The surface covered here belongs to a bacterial protein listed simply as Cytoplasmic protein, and our sequence may be just one domain of it. The patch spans helices and an adjoining loop, mixing oily side chains with polar and positively charged ones. The binder is a helical miniprotein of 68 residues.

The target reads: MEKTVLFAFRGDPLCFVHVLLNALDLKRRGQEGLIVLEGESVKLVGPMSESGHFLNPLYKKAKEAGLIYGACKACATKLDALAPIEKEGIPLVGDMANHPSMGAFIEKGYKIITF

The starting binder reads: GNQELLGEMRDELEKMYDAYEETGDMEILADMFEMMQRMSEMMESGLSEEEKERAKEIMDEFMDRIAN

Every structure and binding outcome below is a computer prediction, with nothing measured. Each mutant is built from the current lead, the best design so far, and compared with it. Edits always refer to binder residues. We begin with a design that cannot be placed on the target with confidence.

Could you check whether p.Met63Ile gives the target a stronger partner than the current lead? No, the prediction is a weaker one. This edit in the binder's third helix trades a flexible, oily side chain for a stiffer, branched one. Neither version has a reliable pose, so contacts cannot explain the loss.

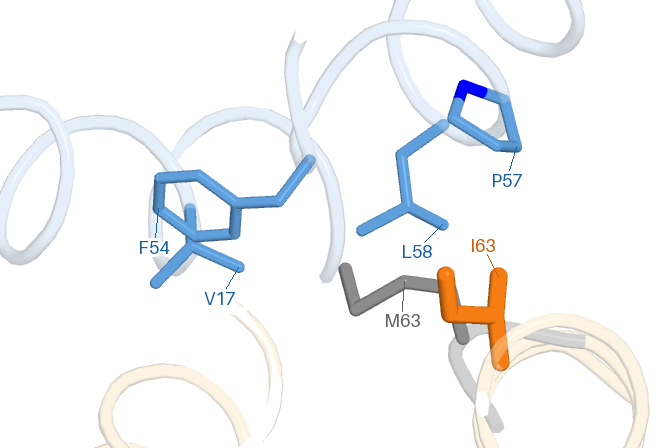
The p.Met63Ile edit near target Val17, Phe54, Pro57 and Leu58, with the old side chain gray, the new one orange and target residues blue. Dashes in these pictures mark polar contacts in a single prediction; some don't hold up in repeat predictions, and the text doesn't count them.

Can you tell me whether p.Ser40Ala improves the binder's affinity? No, predicted affinity drops. Alanine generally suits a helix, but here, in the second helix, it costs a hydroxyl group that could form hydrogen bonds. With placement uncertain before and after, we cannot name a lost partner.

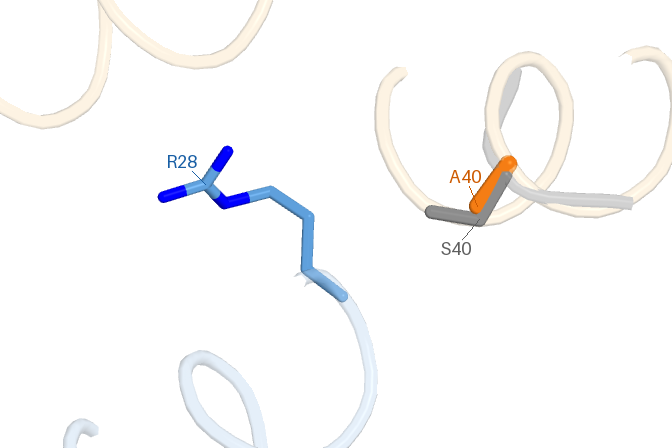
The p.Ser40Ala edit with target Arg28, the old binder laid onto the new pose.

What is your verdict on p.Gln37Ala/p.Ala67Leu: tighter, looser or the same binding? Looser, as modelled. The second helix loses a polar amide while the end of the third gains oily bulk. No dependable interface appears, and we cannot divide the blame between the edits.

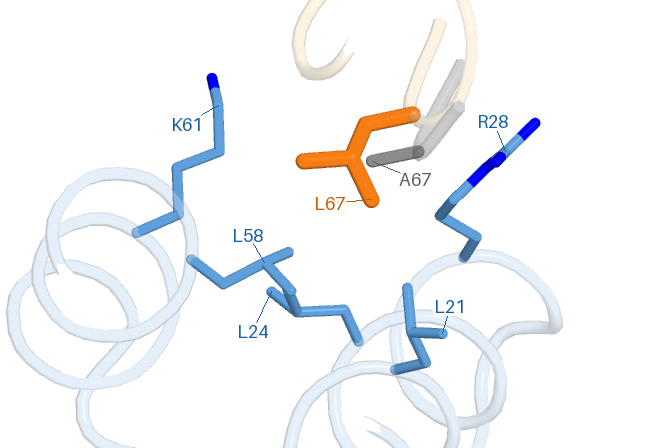
The p.Ala67Leu edit beside target Leu21, Leu24, Arg28, Leu58 and Lys61.

Will the target be bound less tightly after p.Phe33Gln? Yes, less tightly, the prediction says. An aromatic ring in the second helix becomes a polar amide. Giving up water-repelling surface could be the cost, though there is no settled pose to support that inference.

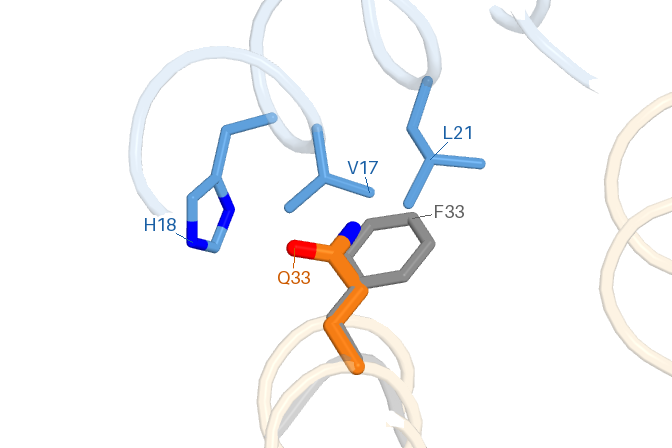
The p.Phe33Gln edit near target Val17, His18 and Leu21, the old binder laid onto the new pose.

Would you check whether p.Ala67Tyr makes a stronger partner for the target? No, it is predicted to make a roughly equivalent one. A large ring next to the binder's last residue leaves its placement just as uncertain, and the current lead stays.

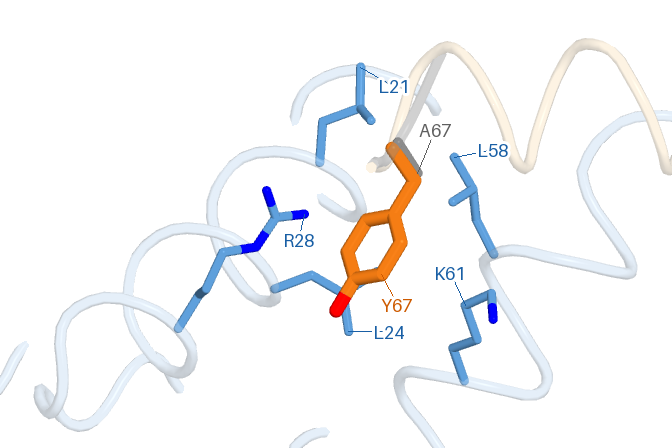
The p.Ala67Tyr edit beside target Leu21, Leu24, Arg28, Leu58 and Lys61.

Does p.Met36Ile improve affinity for the target? No, computed affinity drops. Both residues are hydrophobic, but isoleucine branches close to the backbone of the second helix and has less reach. Shape may matter here, although no trustworthy contacts are available to show how.

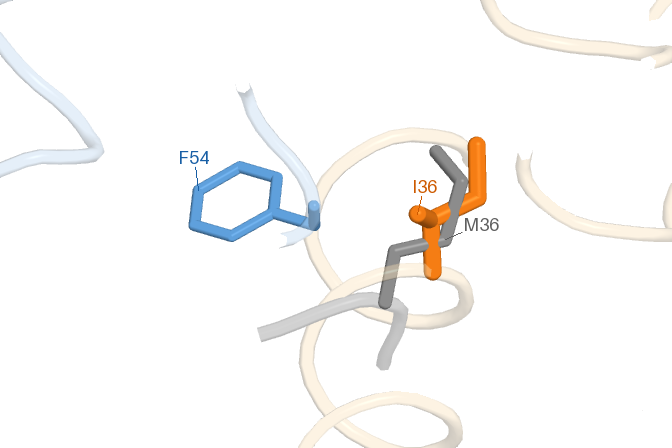
The p.Met36Ile edit next to target Phe54.

How would you call p.Met63Leu/p.Ala67Glu: tighter, looser or unchanged? Looser, by prediction. The third helix receives a branched hydrophobic residue and, near its tip, a negative charge. The mutant still finds no convincing position, and either edit could be responsible.

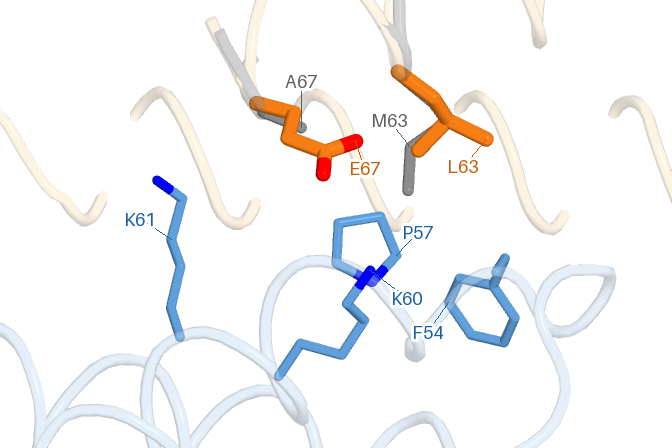
The p.Met63Leu/p.Ala67Glu edits with target Phe54, Pro57, Lys60 and Lys61, the old binder laid onto the new pose.

Will p.Phe33Leu/p.Ala67Ile weaken the hold on the target? Yes, a weaker hold is expected. Position 33 stays oily but loses its flat ring, while position 67 gains a branched side chain. The pose remains unresolved, so the reason does too.

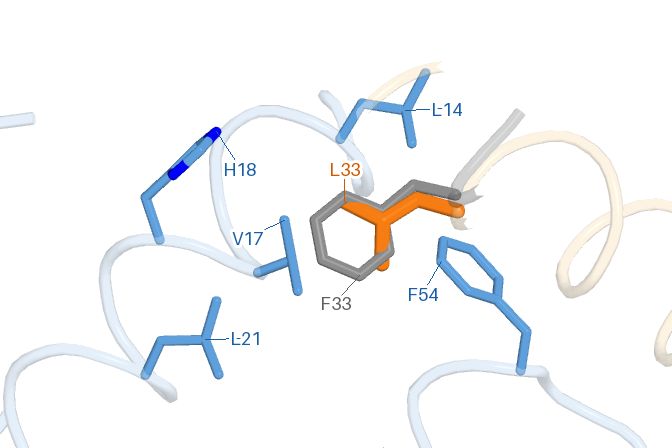
The p.Phe33Leu edit among target Leu14, Val17, His18, Leu21 and Phe54.

Could you check whether p.Met63Arg offers the target a stronger partner? No, a weaker one is predicted. Arginine keeps a long, flexible side chain but adds positive charge, and the binder remains without a clear placement. Isoleucine, leucine in a paired edit, and arginine have all fared worse than the original methionine, so the starting design is still the current lead.

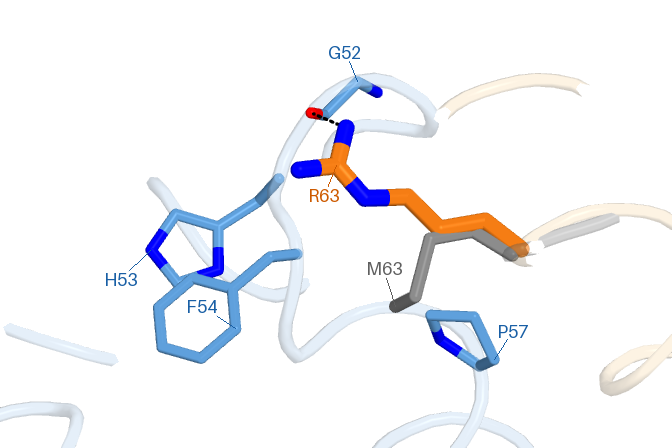
The p.Met63Arg edit near target Gly52, His53, Phe54 and Pro57, the old binder laid onto the new pose.

Can you say whether p.Glu34Lys/p.Ser40Thr improves affinity? Yes, predicted affinity improves, and this mutant becomes the current lead. Where there was no reliable pose, the second helix now has definite contacts. Binder Lys34 rests against target Leu14, while binder Thr40 leans on target His53 and forms a hydrogen bond with the backbone of target Phe54.

Lysine reverses the charge and offers a long hydrocarbon stem, which plausibly suits a leucine neighbor. Threonine keeps serine's hydroxyl and adds a methyl group, so it can both bond to the loop and fit against it. Because the edits arrive together, neither can claim the gain alone.

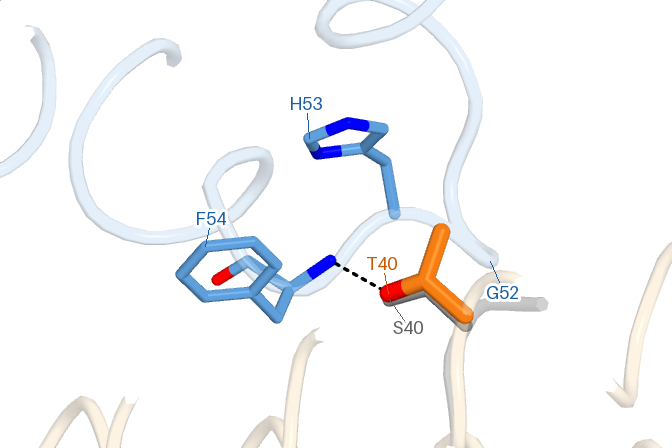
The p.Ser40Thr edit beside target Gly52, His53 and Phe54.

What is your verdict on p.Phe33Tyr/p.Asp60Met: tighter, looser or the same? Much looser, as computed. In the current lead, binder Phe33 nestles against target Val17, Leu21 and Phe54, and binder Asp60, in the third helix, only grazes target Pro57. The mutant loses that pose. Tyrosine's hydroxyl may sit poorly among such oily neighbors, but the new methionine could also contribute.

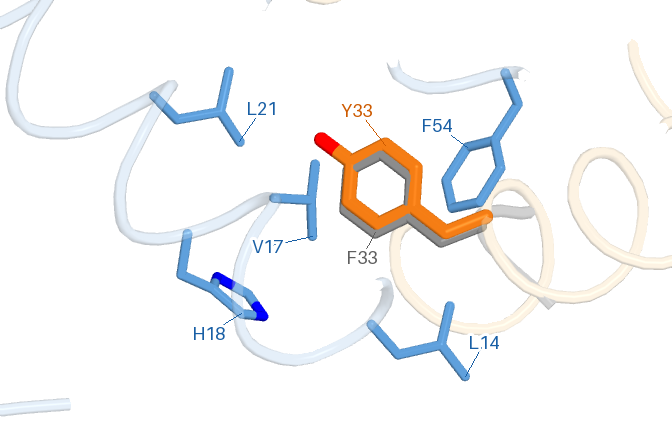
The p.Phe33Tyr edit among target Leu14, Val17, His18, Leu21 and Phe54.

Will the target be held less tightly after p.Lys56Glu/p.Ala67Gln? Yes, far less tightly in the prediction. From the third helix, binder Lys56 lies along target Ser51 and Gly52, and binder Ala67 brushes target Leu21 and Leu58. After the edits, the binder has no secure position. Either the charge reversal beside the loop or the larger polar group beside the leucines might be the cause.

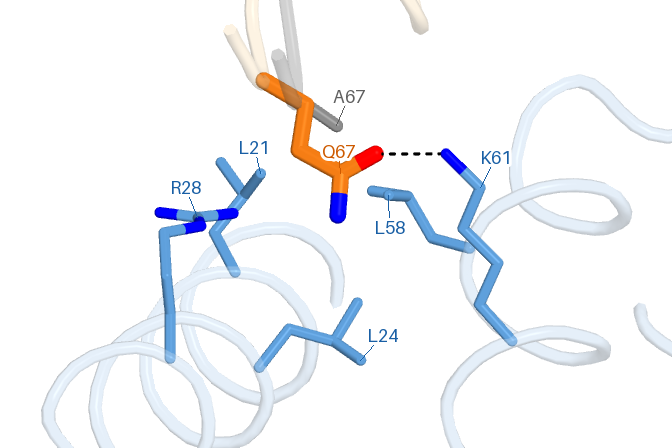
The p.Ala67Gln edit beside target Leu21, Leu24, Arg28, Leu58 and Lys61.

Would you check whether p.Met36Val/p.Lys56Arg makes a stronger partner than the current lead? No, a much weaker one is predicted. Binder Met36 presses against target Phe54 and binder Lys56 against target Ser51 and Gly52, an arrangement that gives way to an uncertain pose. Valine may be too short to reach the ring, which would fit the earlier loss with isoleucine. Arginine keeps the charge but has a broader tip, and its share is unknown.

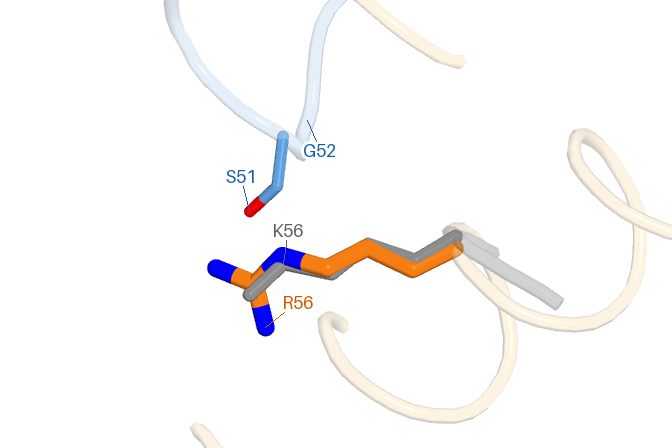
The p.Lys56Arg edit near target Ser51 and Gly52, the mutant laid onto the earlier design's pose.

Does p.Phe33Met improve the binder's affinity? No, modelled affinity falls steeply. The ring's contacts with target Val17, Leu21 and Phe54 are gone, and no credible pose replaces them. This single edit keeps the position hydrophobic, so oiliness alone appears insufficient. A broad, rigid ring probably fills this spot better than a flexible chain.

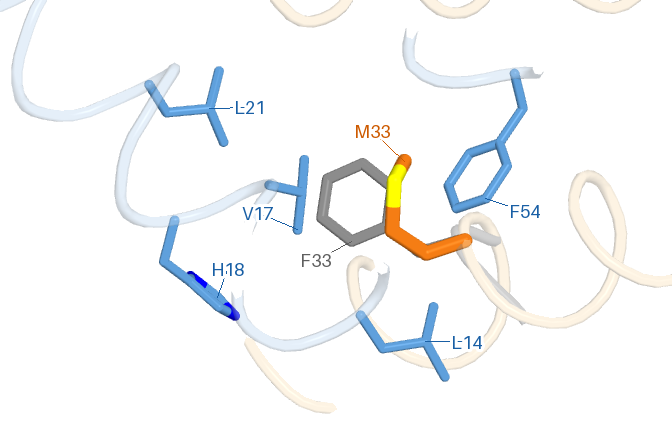
The p.Phe33Met edit among target Leu14, Val17, His18, Leu21 and Phe54.

How do you judge p.Met43Val: tighter, looser or the same? Tighter, by prediction, and the edit is carried forward. Binder Met43, in the second helix, only skims target Gly52, whereas valine sits snugly against it. Glycine has no side chain, so a compact neighbor can approach the loop's backbone closely. That may explain why the smaller residue does better.

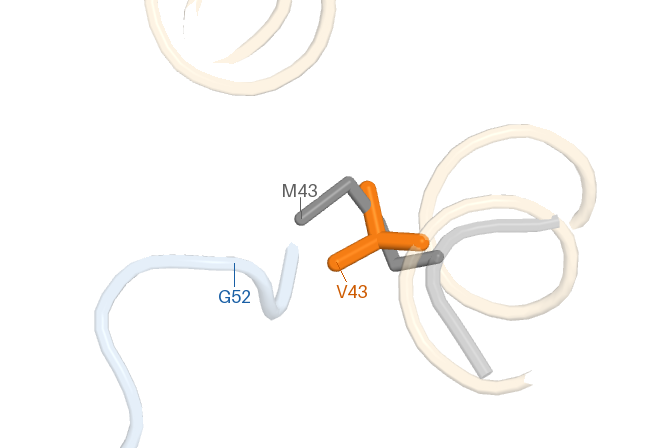
The p.Met43Val edit next to target Gly52.

Will the target be bound less tightly after p.Thr40Val/p.Asp60Glu? Yes, much less tightly, as modelled. In the current lead, binder Thr40 touches target His53 and hydrogen bonds to the backbone of target Phe54, while binder Asp60 now rests on target Pro57. The mutant cannot be placed reliably.

Valine has nearly threonine's shape but no hydroxyl, so the lost hydrogen bond is a natural suspect. Alanine, which also lacks that group, fared poorly here too. Still, the longer acid at position 60 may share the blame.

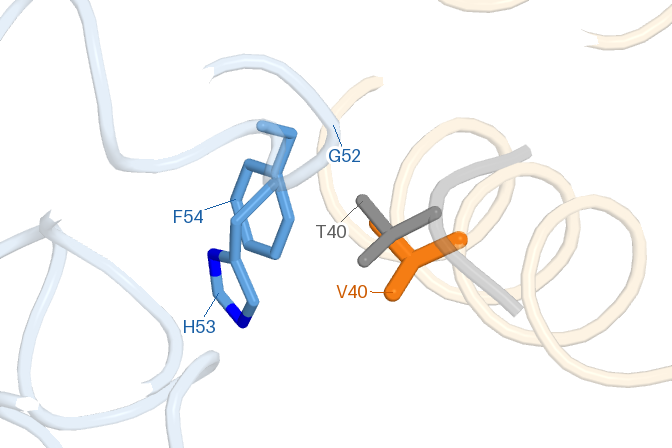
The p.Thr40Val edit beside target Gly52, His53 and Phe54.

Could you check whether p.Phe33Thr gives the target a stronger partner? No, the computed result is a far weaker one. Without the ring against target Val17, Leu21 and Phe54, the pose again becomes uncertain. Threonine is small and partly polar, and probably cannot cover this hydrophobic patch. Every mutant that replaces binder Phe33 has lost ground.

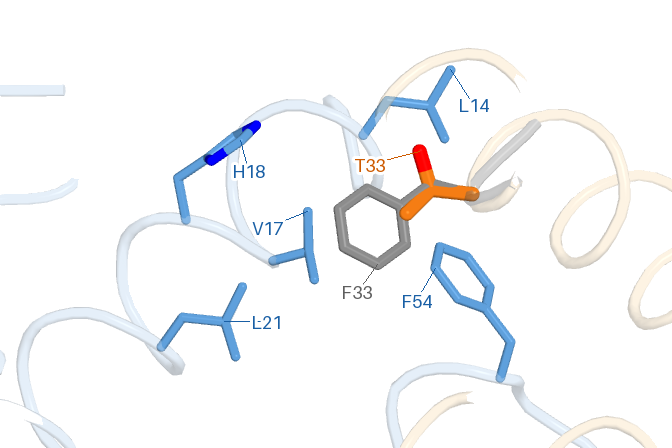
The p.Phe33Thr edit among target Leu14, Val17, His18, Leu21 and Phe54.

Can you tell me whether p.Asp60Gln improves affinity? Yes, affinity is predicted to improve, giving a new current lead. Both the old and the new side chain lie against target Pro57, so the contacts do not explain the gain. A longer, neutral amide may suit proline's nonpolar ring better than a short acid does. The mutants with methionine or glutamate here did badly, but each carried another edit, so they are not clean comparisons.

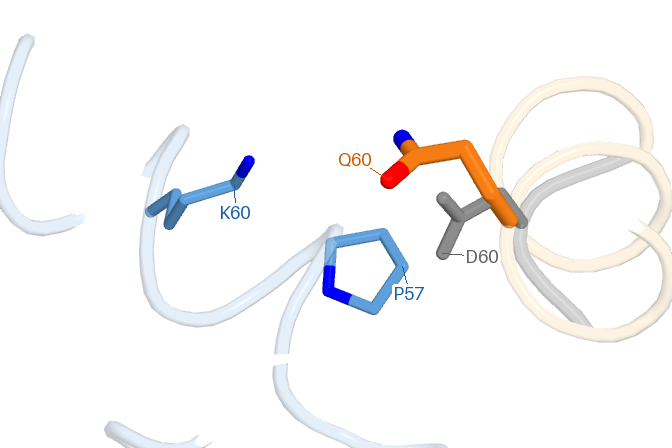
The p.Asp60Gln edit near target Pro57 and Lys60.

What is your verdict on p.Met26Arg/p.Ser45Ala: tighter, looser or the same binding? Tighter, the prediction says, and both edits are kept. These positions lie toward opposite ends of the second helix, and neither keeps steady contact with the target before or after. Any benefit is presumably indirect: alanine favors helices, and arginine adds positive charge to an acidic binder. We cannot tell which edit matters.

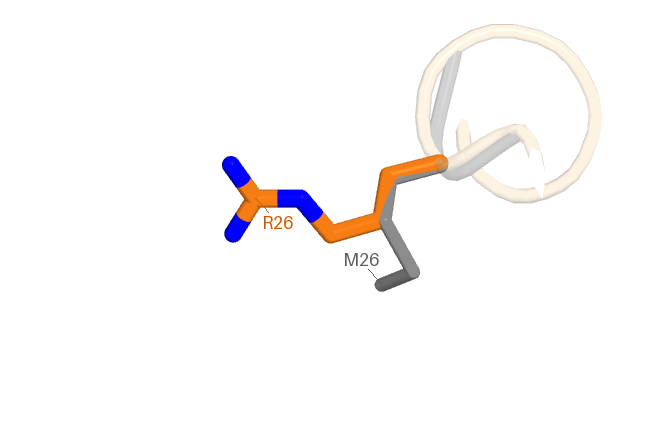
The p.Met26Arg edit, with no target residue close enough to be drawn.

That mutant is the best design overall. It carries p.Met26Arg/p.Glu34Lys/p.Ser40Thr/p.Met43Val/p.Ser45Ala/p.Asp60Gln, and its predicted binding is far better than that of the starting design, with a confidently modelled interface.

Its sequence reads: GNQELLGEMRDELEKMYDAYEETGDREILADMFKMMQRMTEMVEAGLSEEEKERAKEIMQEFMDRIAN

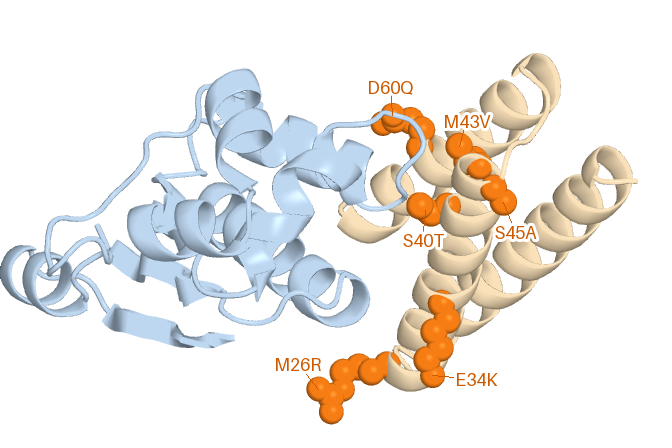
The whole final complex, with the target pale blue, the binder pale orange and the side chains that differ from the start shown as orange spheres.

So what does this target want from a binder? The predictions favor a hydrophobic center built around target Phe54. Binder Phe33 meets that ring along with target Val17 and Leu21, and phenylalanine is the best supported choice there. Binder Met36, Gln37, Met59 and Met63 also gather around target Phe54, with Met63 extending to target Pro57 and Leu58. Long, flexible, oily side chains look preferable at binder positions 36 and 63, while the stems of binder Lys34 and Gln37 can cover target Leu14.

Along the target's loop, the predictions favor a small hydroxyl-bearing residue at binder position 40, where threonine bonds to the backbone of target Phe54. Lysine at binder position 56 hydrogen bonds to target Ser51. Compact valine helps at position 43, though its contact with target Gly52 is not among the main ones in the final model. At the rim, neutral glutamine at position 60 suits target Pro57. Binder Asp64 forms a salt bridge with target Lys61, untested by any edit, and the backbone of binder Ala67 hydrogen bonds to target Arg28.

The predictions argue against replacing binder Phe33, putting short branched residues at position 36, exchanging Met63 or removing the hydroxyl at position 40. On weaker evidence, mostly from paired edits, they also favor leaving binder Lys56 alone and show no benefit from enlarging Ala67.